Client: The surface my minibinder covers is mostly loops, with a short piece of strand and parts of two helices. It belongs to a fungal-type protein kinase domain-containing protein from Agaricomycetes incertae sedis.

The target sequence, possibly a single domain, is: MHPPLTPNAIYAALYWRTDGKYHWALIVTDSSVSGKKLHATNLEDPTTWRYASDDFDVSAEWKPLVILAQIGVASEGTSSVDDILRMIPMATPACDSPHPFTCRIWFREAVRVLIAQGMVTCRSVDALEKELTLLADDNGNSVALGRPWKLHSDVDSVS

The 93-residue starting binder is: SEEEDKRIIREVLKKFGVEVKKMGSRLRAIMEEEQFLKVLREIAKKFGLEVPPGLNVSEVIKIVVKRFNDNYLILFPAKDDNGETRYVILLAV

Predicted structure:
């Protein structure tokens, strides 16, 4: 049994991947169990990144979610966040150069955009990324073996 | 098609007697390296992927993952409670 999510909140979602790296997404909730999964994905073509806005339901998630970590507030709902984040180019921002564009690089830019919109309060995107990685590392192998994902409501980097 | 691919993969798991656990929207199988390699080589065969002999498990994973790109099939190692490596197959339902 998973704890309920806070509605109208923004969660960082890290998923276990075959290559040992995480897939990074944002979940913007509209209830205690549902919302939208917002991310850059190359599932359809490994050479081409695109923005995706997928329906999310925690009970229907087949992919190996490792953590959900609350990082922000979406007072104006999921569509407002979706409209904002879909405008992010599928390219590495100048401040992340020369790193290749990936879902993680997209996530970093998404957080910067959400900070500018007042939806996330965060002093350092680098610190947030490191904290989230450590939280996921603490649970990833357990999830790989079929144990449940963890909810984190008190992320230090966003308080 | 994705549904046909899933059906073929389920049949391979059954062929090798792999115990499969349904977990909501996914099937999970956990196995040792030897069995995992047999399963992956059979999947590769069914999907026309060339897998040279003598490749280690990591190299075989890369070939299979390149075809499916974690779309409805995810493969990864994990450590059990004794520190021994197991191999996990997740398949979307």
């Amino acid at each position: 049994m998973h704890p309920p999510l806070t509605p109208n909140a923004i969660y960082a979602a890290l998923y276990w991947r075959t290559d040992g790296k995480y897939h990074w997404a944002l979940i913007v909730t509209d209830s205690s169990v549902s919302g939208k999964k917002l991310h850059a994905t190359n599932l359809e073509d490994p050479t081409t990144w695109r923005y995706a806005s997928d329906d999310f339901d925690v009970s229907a998630e087949w992919k190996p979610l490792v953590i959900l970590a609350q990082i922000g507030v979406a007072s104006e709902g999921t569509s407002s966040v979706d409209d904002i984040l879909r405008m992010i180019p599928m390219a590495t921002p100048a401040c992340d150069s020369p790193h290749p564009f990936t879902c993680r690089i997209w996530f970093r830019e998404a957080v910067r955009v959400l900070i500018a919109q007042g939806m996330v309060t965060c002093r350092s995107v680098d610190a947030l990324e490191k904290e989230l990685t450590l939280l996921a590392d603490d649970n990833g192998n357990s999830v790989a073996l079929g144990r449940p994902w963890k909810l984190h409501s008190d992320v230090d980097s966003v308080s | 098609s994705e549904e046909e691919d899933k059906r073929i993969i389920r049949e391979v798991l059954k062929k090798f007697g792999v115990e499969v656990k349904k977990m909501g929207s996914r099937l999970r199988a956990i196995m040792e390296e030897e069995q995992f390699l047999k399963v992956l080589r059979e999947i590769a065969k069914k999907f026309g992927l060339e897998v040279p002999p003598g490749l280690n498990v990591s190299e075989v994973i890369k070939i299979v993952v390149k075809r499916f790109n974690d779309n409805y099939l995810i493969l990864f190692p994990a450590k059990d409670d004794n520190g021994e490596t197991r191999y996990v197959i997740l398949l979307a339902v």

Consultant: Every structure and every verdict on binding here comes from computation, not experiment. Each mutant is compared with the reference, meaning the best design so far.

Client: What does F76Y do?

Consultant: Its predicted effect is negative. Phe76, in the binder's third strand, rests against target Trp16 and Ala144, and with tyrosine no reliable complex emerges. The added hydroxyl may be too polar or too bulky for this greasy patch.

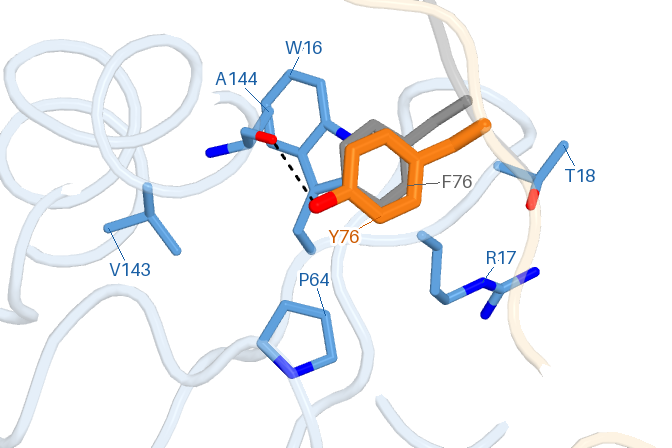
F76Y near target Trp16, Pro64 and Ala144, with the old side chain in gray, the new in orange and target residues in blue. Dashes in these pictures mark polar contacts in a single prediction; a bond that most other predictions lack is treated as absent in the text.

Client: And L90A/A92L, in the fourth strand?

Consultant: That scores far below the reference. Binder Leu90 ordinarily meets target Pro64, and binder Ala92 meets target Trp62, but the mutant cannot be placed with confidence. A cavity at 90, crowding at 92 or both could be responsible.

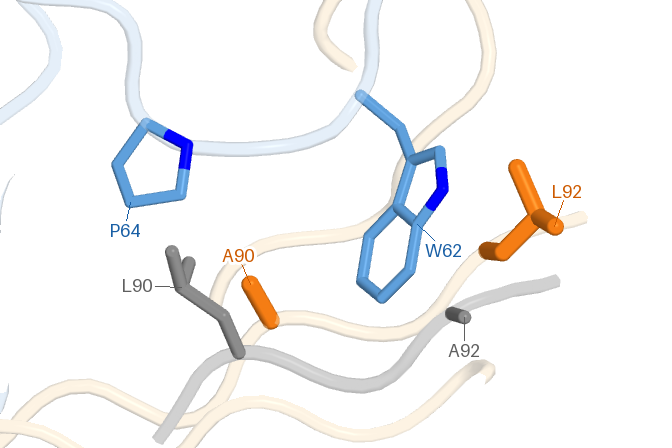
L90A/A92L beside target Trp62 and Pro64.

Client: How about the loop mutations S25P/N71G?

Consultant: The predicted effect is positive, and both enter the reference. Binder Ser25 touches target Ala60 and Trp62 and hydrogen-bonds to the Ala60 backbone. Proline gives up that bond but lies against both residues and target Glu61, perhaps also stiffening the binder's loop. Binder position 71 only grazes target Leu43 and Trp62, before and after. Neither mutation can be credited separately.

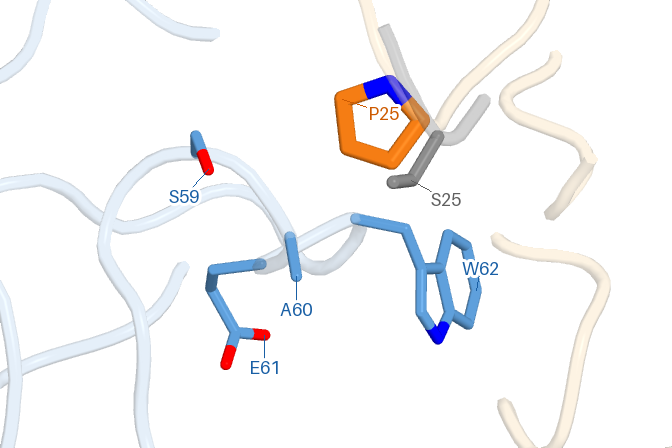
S25P beside target Ala60, Glu61 and Trp62.

Client: R28K keeps the charge. How does it fare?

Consultant: It scores below the reference. In the binder's second strand, arginine and lysine both hydrogen-bond to the backbone of target Leu145, so the contacts don't explain the drop.

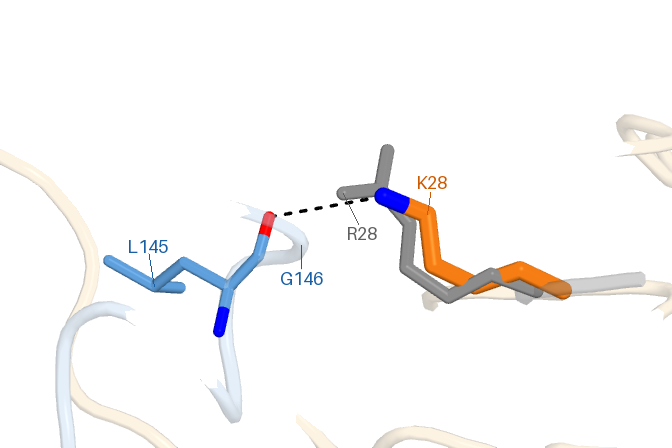
R28K next to target Leu145 and Gly146.

Client: What about M23T, in the first strand?

Consultant: The predicted effect is about neutral, so methionine stays. Threonine loses methionine's contact with target Gly146, while binder Ile30 gains one with target Leu145. Binder Arg28 switches its hydrogen bonding from the backbone of target Leu145 to those of Val143 and Ala144. These changes may cancel out.

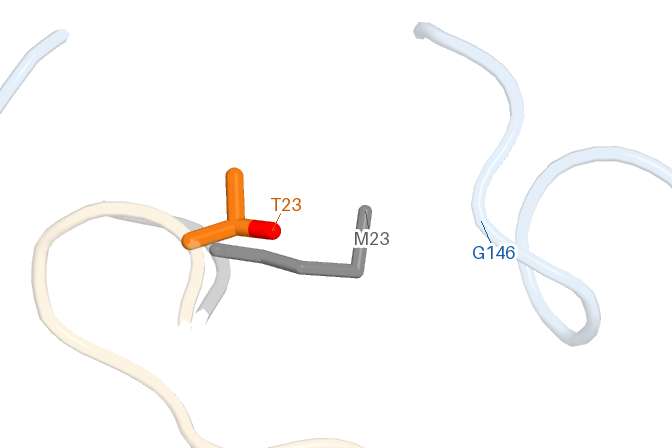
M23T with target Gly146.

Client: And R26L?

Consultant: The predicted effect is strongly negative. Arg26, in the binder's second strand, lies against target Trp62 and hydrogen-bonds to the target backbone at Glu61, Trp62 and Lys63. Leucine gives no dependable bound model, probably because its side chain cannot donate hydrogen bonds to those carbonyls.

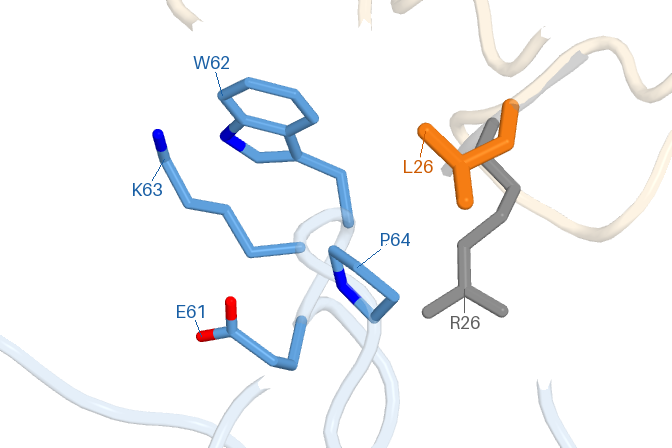
R26L by the target loop from Glu61 to Pro64.

Client: Where does P25K/L90F land?

Consultant: Roughly level with the reference, and neither mutation is kept. Binder Lys25 still contacts target Ala60 and Trp62 but loses Glu61, while binder Phe90 reaches target Ala144 as well as Pro64. A loss may offset a gain, or both may matter little.

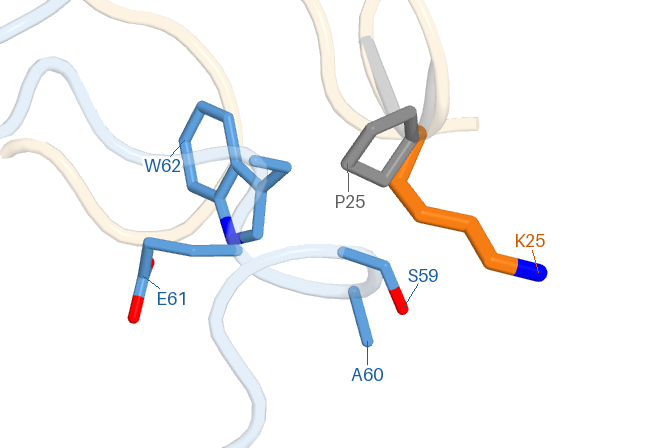
P25K alongside target Ala60, Glu61 and Trp62.

Client: What happens with G71V?

Consultant: This mutant scores below the reference. Glycine skims target Leu43 and Trp62, and valine only Trp62. Nearby, binder Asn69 loses its hydrogen bond to target Asn42, and binder Asp70 loses its bonds to target Thr18. A branched residue plausibly distorts the loop that positions them.

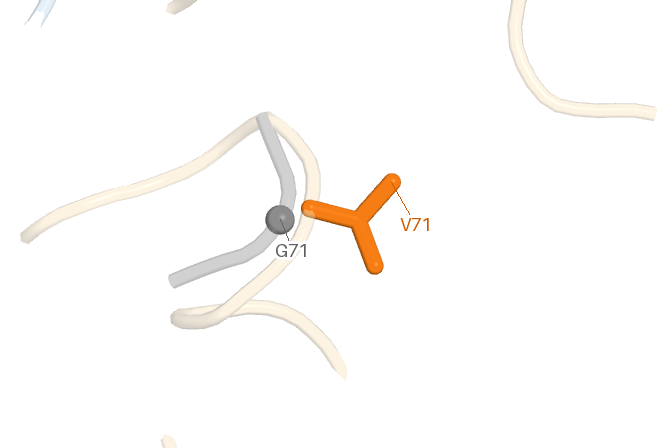
G71V, with the old binder laid onto the new pose and no target residue near enough to draw.

Client: And A92Y?

Consultant: It falls far below the reference. Alanine's methyl group sits against target Trp62, whereas tyrosine leaves the binder without a credible placement. Along with the earlier mutant containing A92L, this suggests there is little room here.

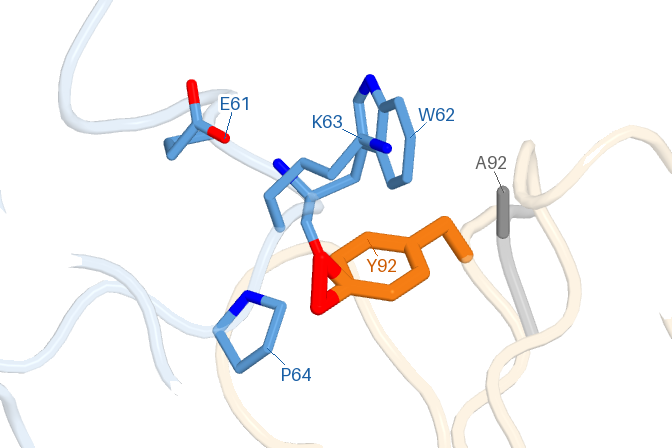
A92Y near target Glu61, Trp62, Lys63 and Pro64.

Client: How does F76I compare?

Consultant: It scores far above the reference and is carried forward. Isoleucine keeps phenylalanine's contacts with target Trp16 and Ala144. Binder Ile30 now meets target Leu145, and binder Asp70 adds packing against target Thr18 and a backbone hydrogen bond to target Lys63. A smaller, nonpolar side chain may let the surfaces settle together better than either aromatic ring does.

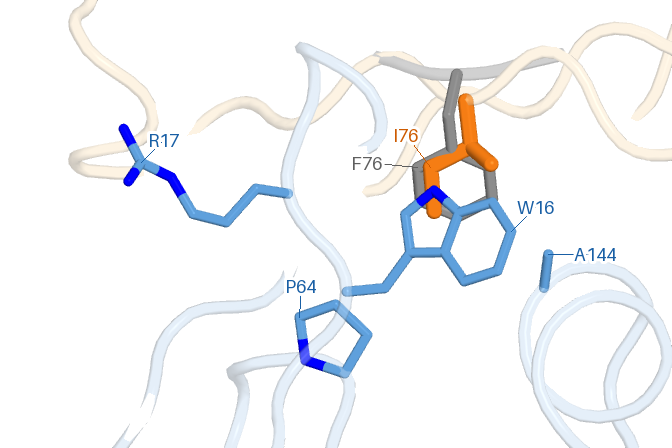
F76I among target Trp16, Arg17, Pro64 and Ala144.

Client: What does Y72L do?

Consultant: The predicted effect is large and negative. Either residue in this binder loop only brushes target Trp62. Binder Asp70 stops packing against target Thr18, and binder Ile74 picks up target Arg17, which hardly accounts for so large a drop. Tyrosine might support the loop's own shape.

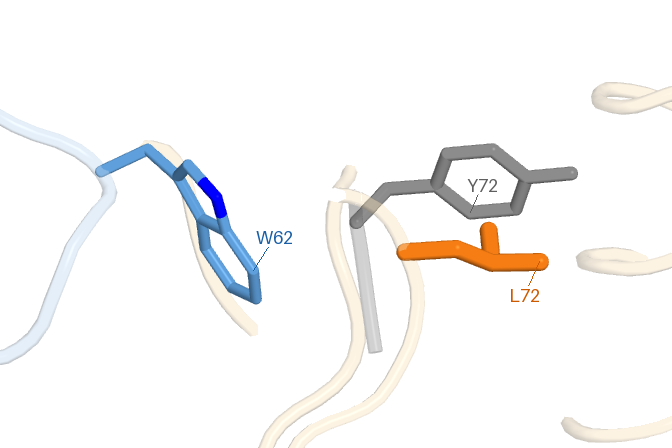
Y72L with target Trp62.

Client: And R28I?

Consultant: That comes in below the reference. Arginine hydrogen-bonds to the backbone of target Leu145 and rests on Gly146. Isoleucine loses the bond and scarcely reaches Gly146, and binder Val88 parts from target Ala144. The site seems to suit arginine's long reach and multiple donors.

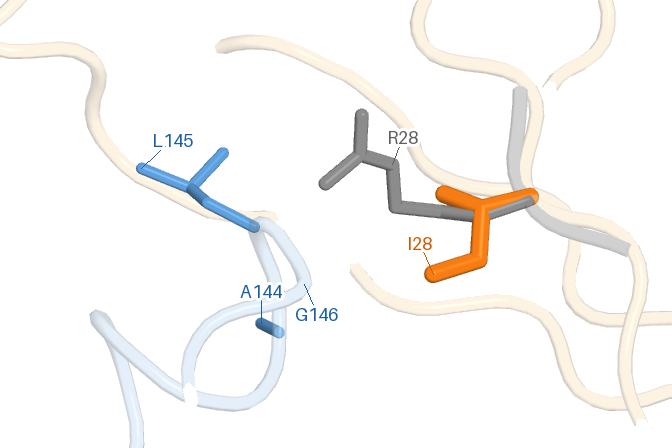
R28I beside target Ala144, Leu145 and Gly146.

Client: What about R26D?

Consultant: It scores far below the reference. Arginine's bonds to the target backbone from Glu61 to Lys63 vanish, leaving aspartate in faint contact with Trp62. Binder Arg28 also loses its bond to target Leu145. Like leucine, aspartate offers carbonyls no donor, which likely underlies both results.

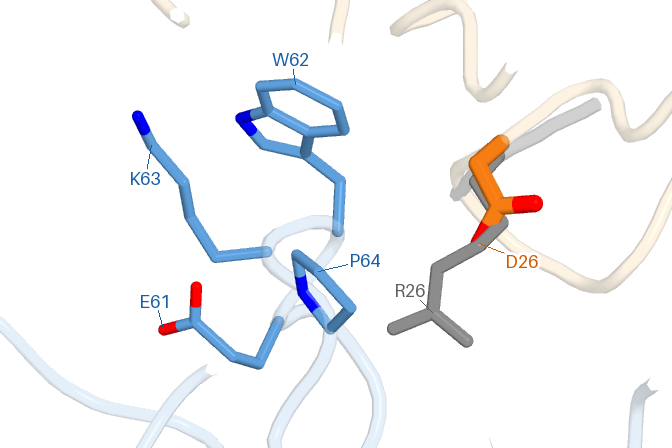
R26D by target Glu61, Trp62, Lys63 and Pro64.

Client: How does A78S, in the third strand, turn out?

Consultant: Its predicted effect is strongly negative. Serine keeps alanine's contact with target Leu145 and even adds hydrogen bonds to target Asn141. However, binder Met23 and Arg28 come away from target Gly146, and binder Asp70 loses its backbone bond to target Lys63. Accommodating the hydroxyl may shift the binder, costing more than the new bonds repay.

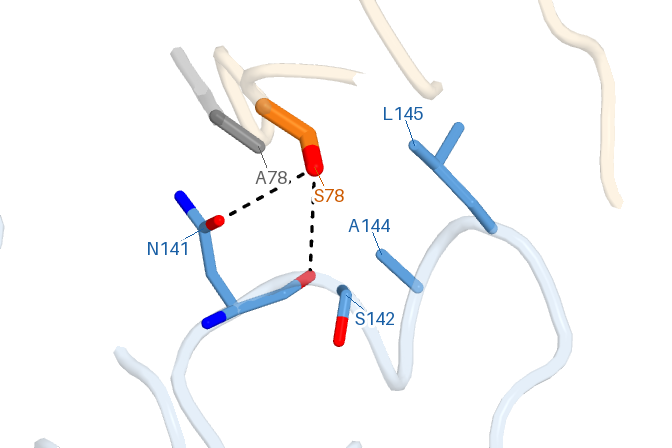
A78S near target Asn141, Ala144 and Leu145.

Client: And I61T/L73K?

Consultant: The pair scores far below the reference. Ile61, in the binder's third helix, and Leu73, in its third strand, lie at the edge of contact with target Thr18, the leucine also with target Trp62. The mutant yields no trustworthy complex. Polar replacements could disturb the binder's own core, though neither can be singled out.

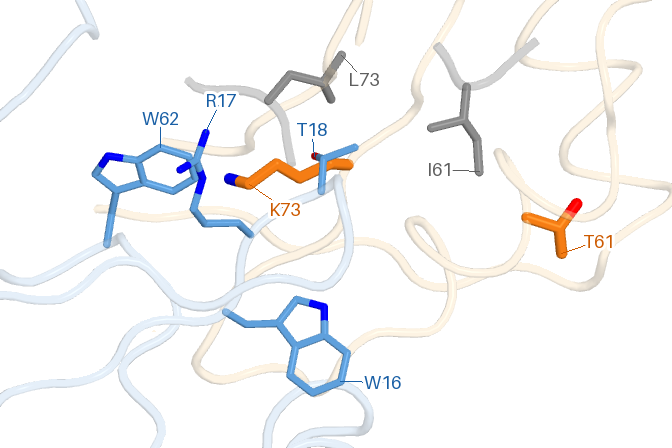
I61T/L73K laid onto the earlier design's pose, with target Trp16, Arg17, Thr18 and Trp62.

Client: What is the effect of M23E?

Consultant: It is predicted to be positive, making this the new reference. Glutamate retains only a trace of methionine's contact with target Gly146. Binder Ile76 gains target Pro64, and binder Arg28 trades the backbone of target Leu145 for those of Val143 and Ala144. Bonds from binder Arg26 to target Glu61 and binder Asp70 to target Lys63 disappear. The neutral M23T shows the same Arg28 switch, so that alone is an unlikely explanation. Glutamate's charge might help steady the arginine.

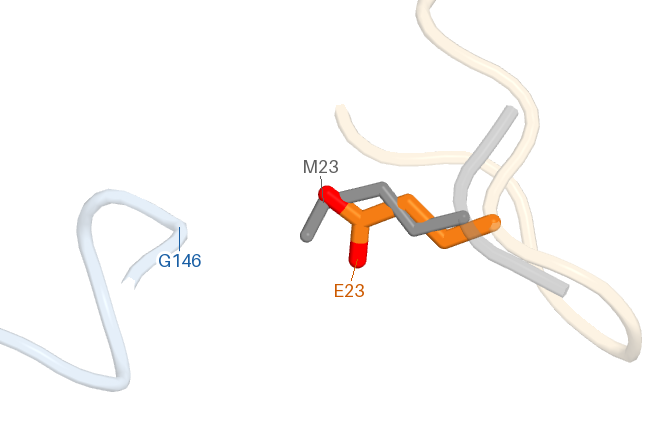
M23E with target Gly146.

Client: And N69E?

Consultant: This one scores far below the reference. Binder Asn69 hydrogen-bonds to the backbone of target Asn42 and Leu43, while glutamate merely skirts target Leu43 and Pro46. Binder Asp70 also loses its bonds and packing with target Thr18. Asparagine's amide can donate hydrogen bonds, unlike a carboxylate, and probably anchors this loop.

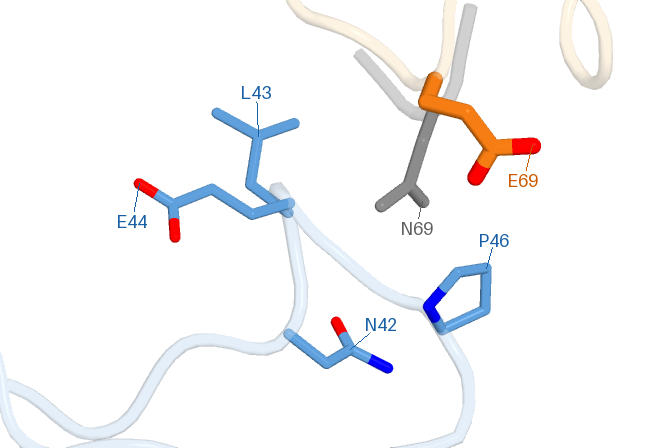
N69E beside target Asn42, Leu43 and Pro46.

Client: Which design is best overall?

Consultant: The one carrying M23E/S25P/N71G/F76I. It scores far above the start, and its interface is predicted with confidence.

Its sequence is: SEEEDKRIIREVLKKFGVEVKKEGPRLRAIMEEEQFLKVLREIAKKFGLEVPPGLNVSEVIKIVVKRFNDGYLILIPAKDDNGETRYVILLAV

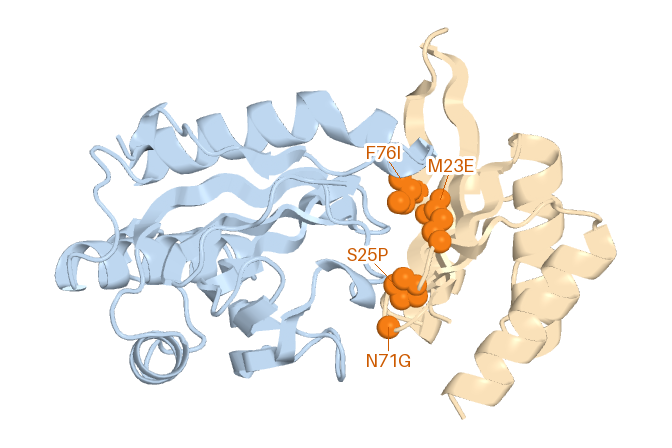
The whole final complex, with the target pale blue, the binder pale orange and side chains that differ from the start as orange spheres.

Client: So what does this target want from a binder?

Consultant: The predictions favor a closely fitted nonpolar center on the binder's strands: isoleucine at 76 against target Trp16, Pro64 and Ala144, and alanines at 78 and 92 against target Leu145 and Trp62, respectively. Binder Ile74 and Leu90 add packing on target Pro64.

Around that center, they favor side chains that donate hydrogen bonds to the target's backbone: binder Arg26 for target Trp62 and Lys63, binder Arg28 for target Val143 and Ala144, and binder Asn69 for target Asn42 and Leu43. They also prefer a binder with Glu23, Tyr72, and Pro25 paired with Gly71, its Asp70 held against target Thr18.

On the binder, they argue against aromatic rings at 76, bulk at 92, serine at 78, valine at 71, making 61 and 73 polar together, and replacing the donors at 26, 28 or 69.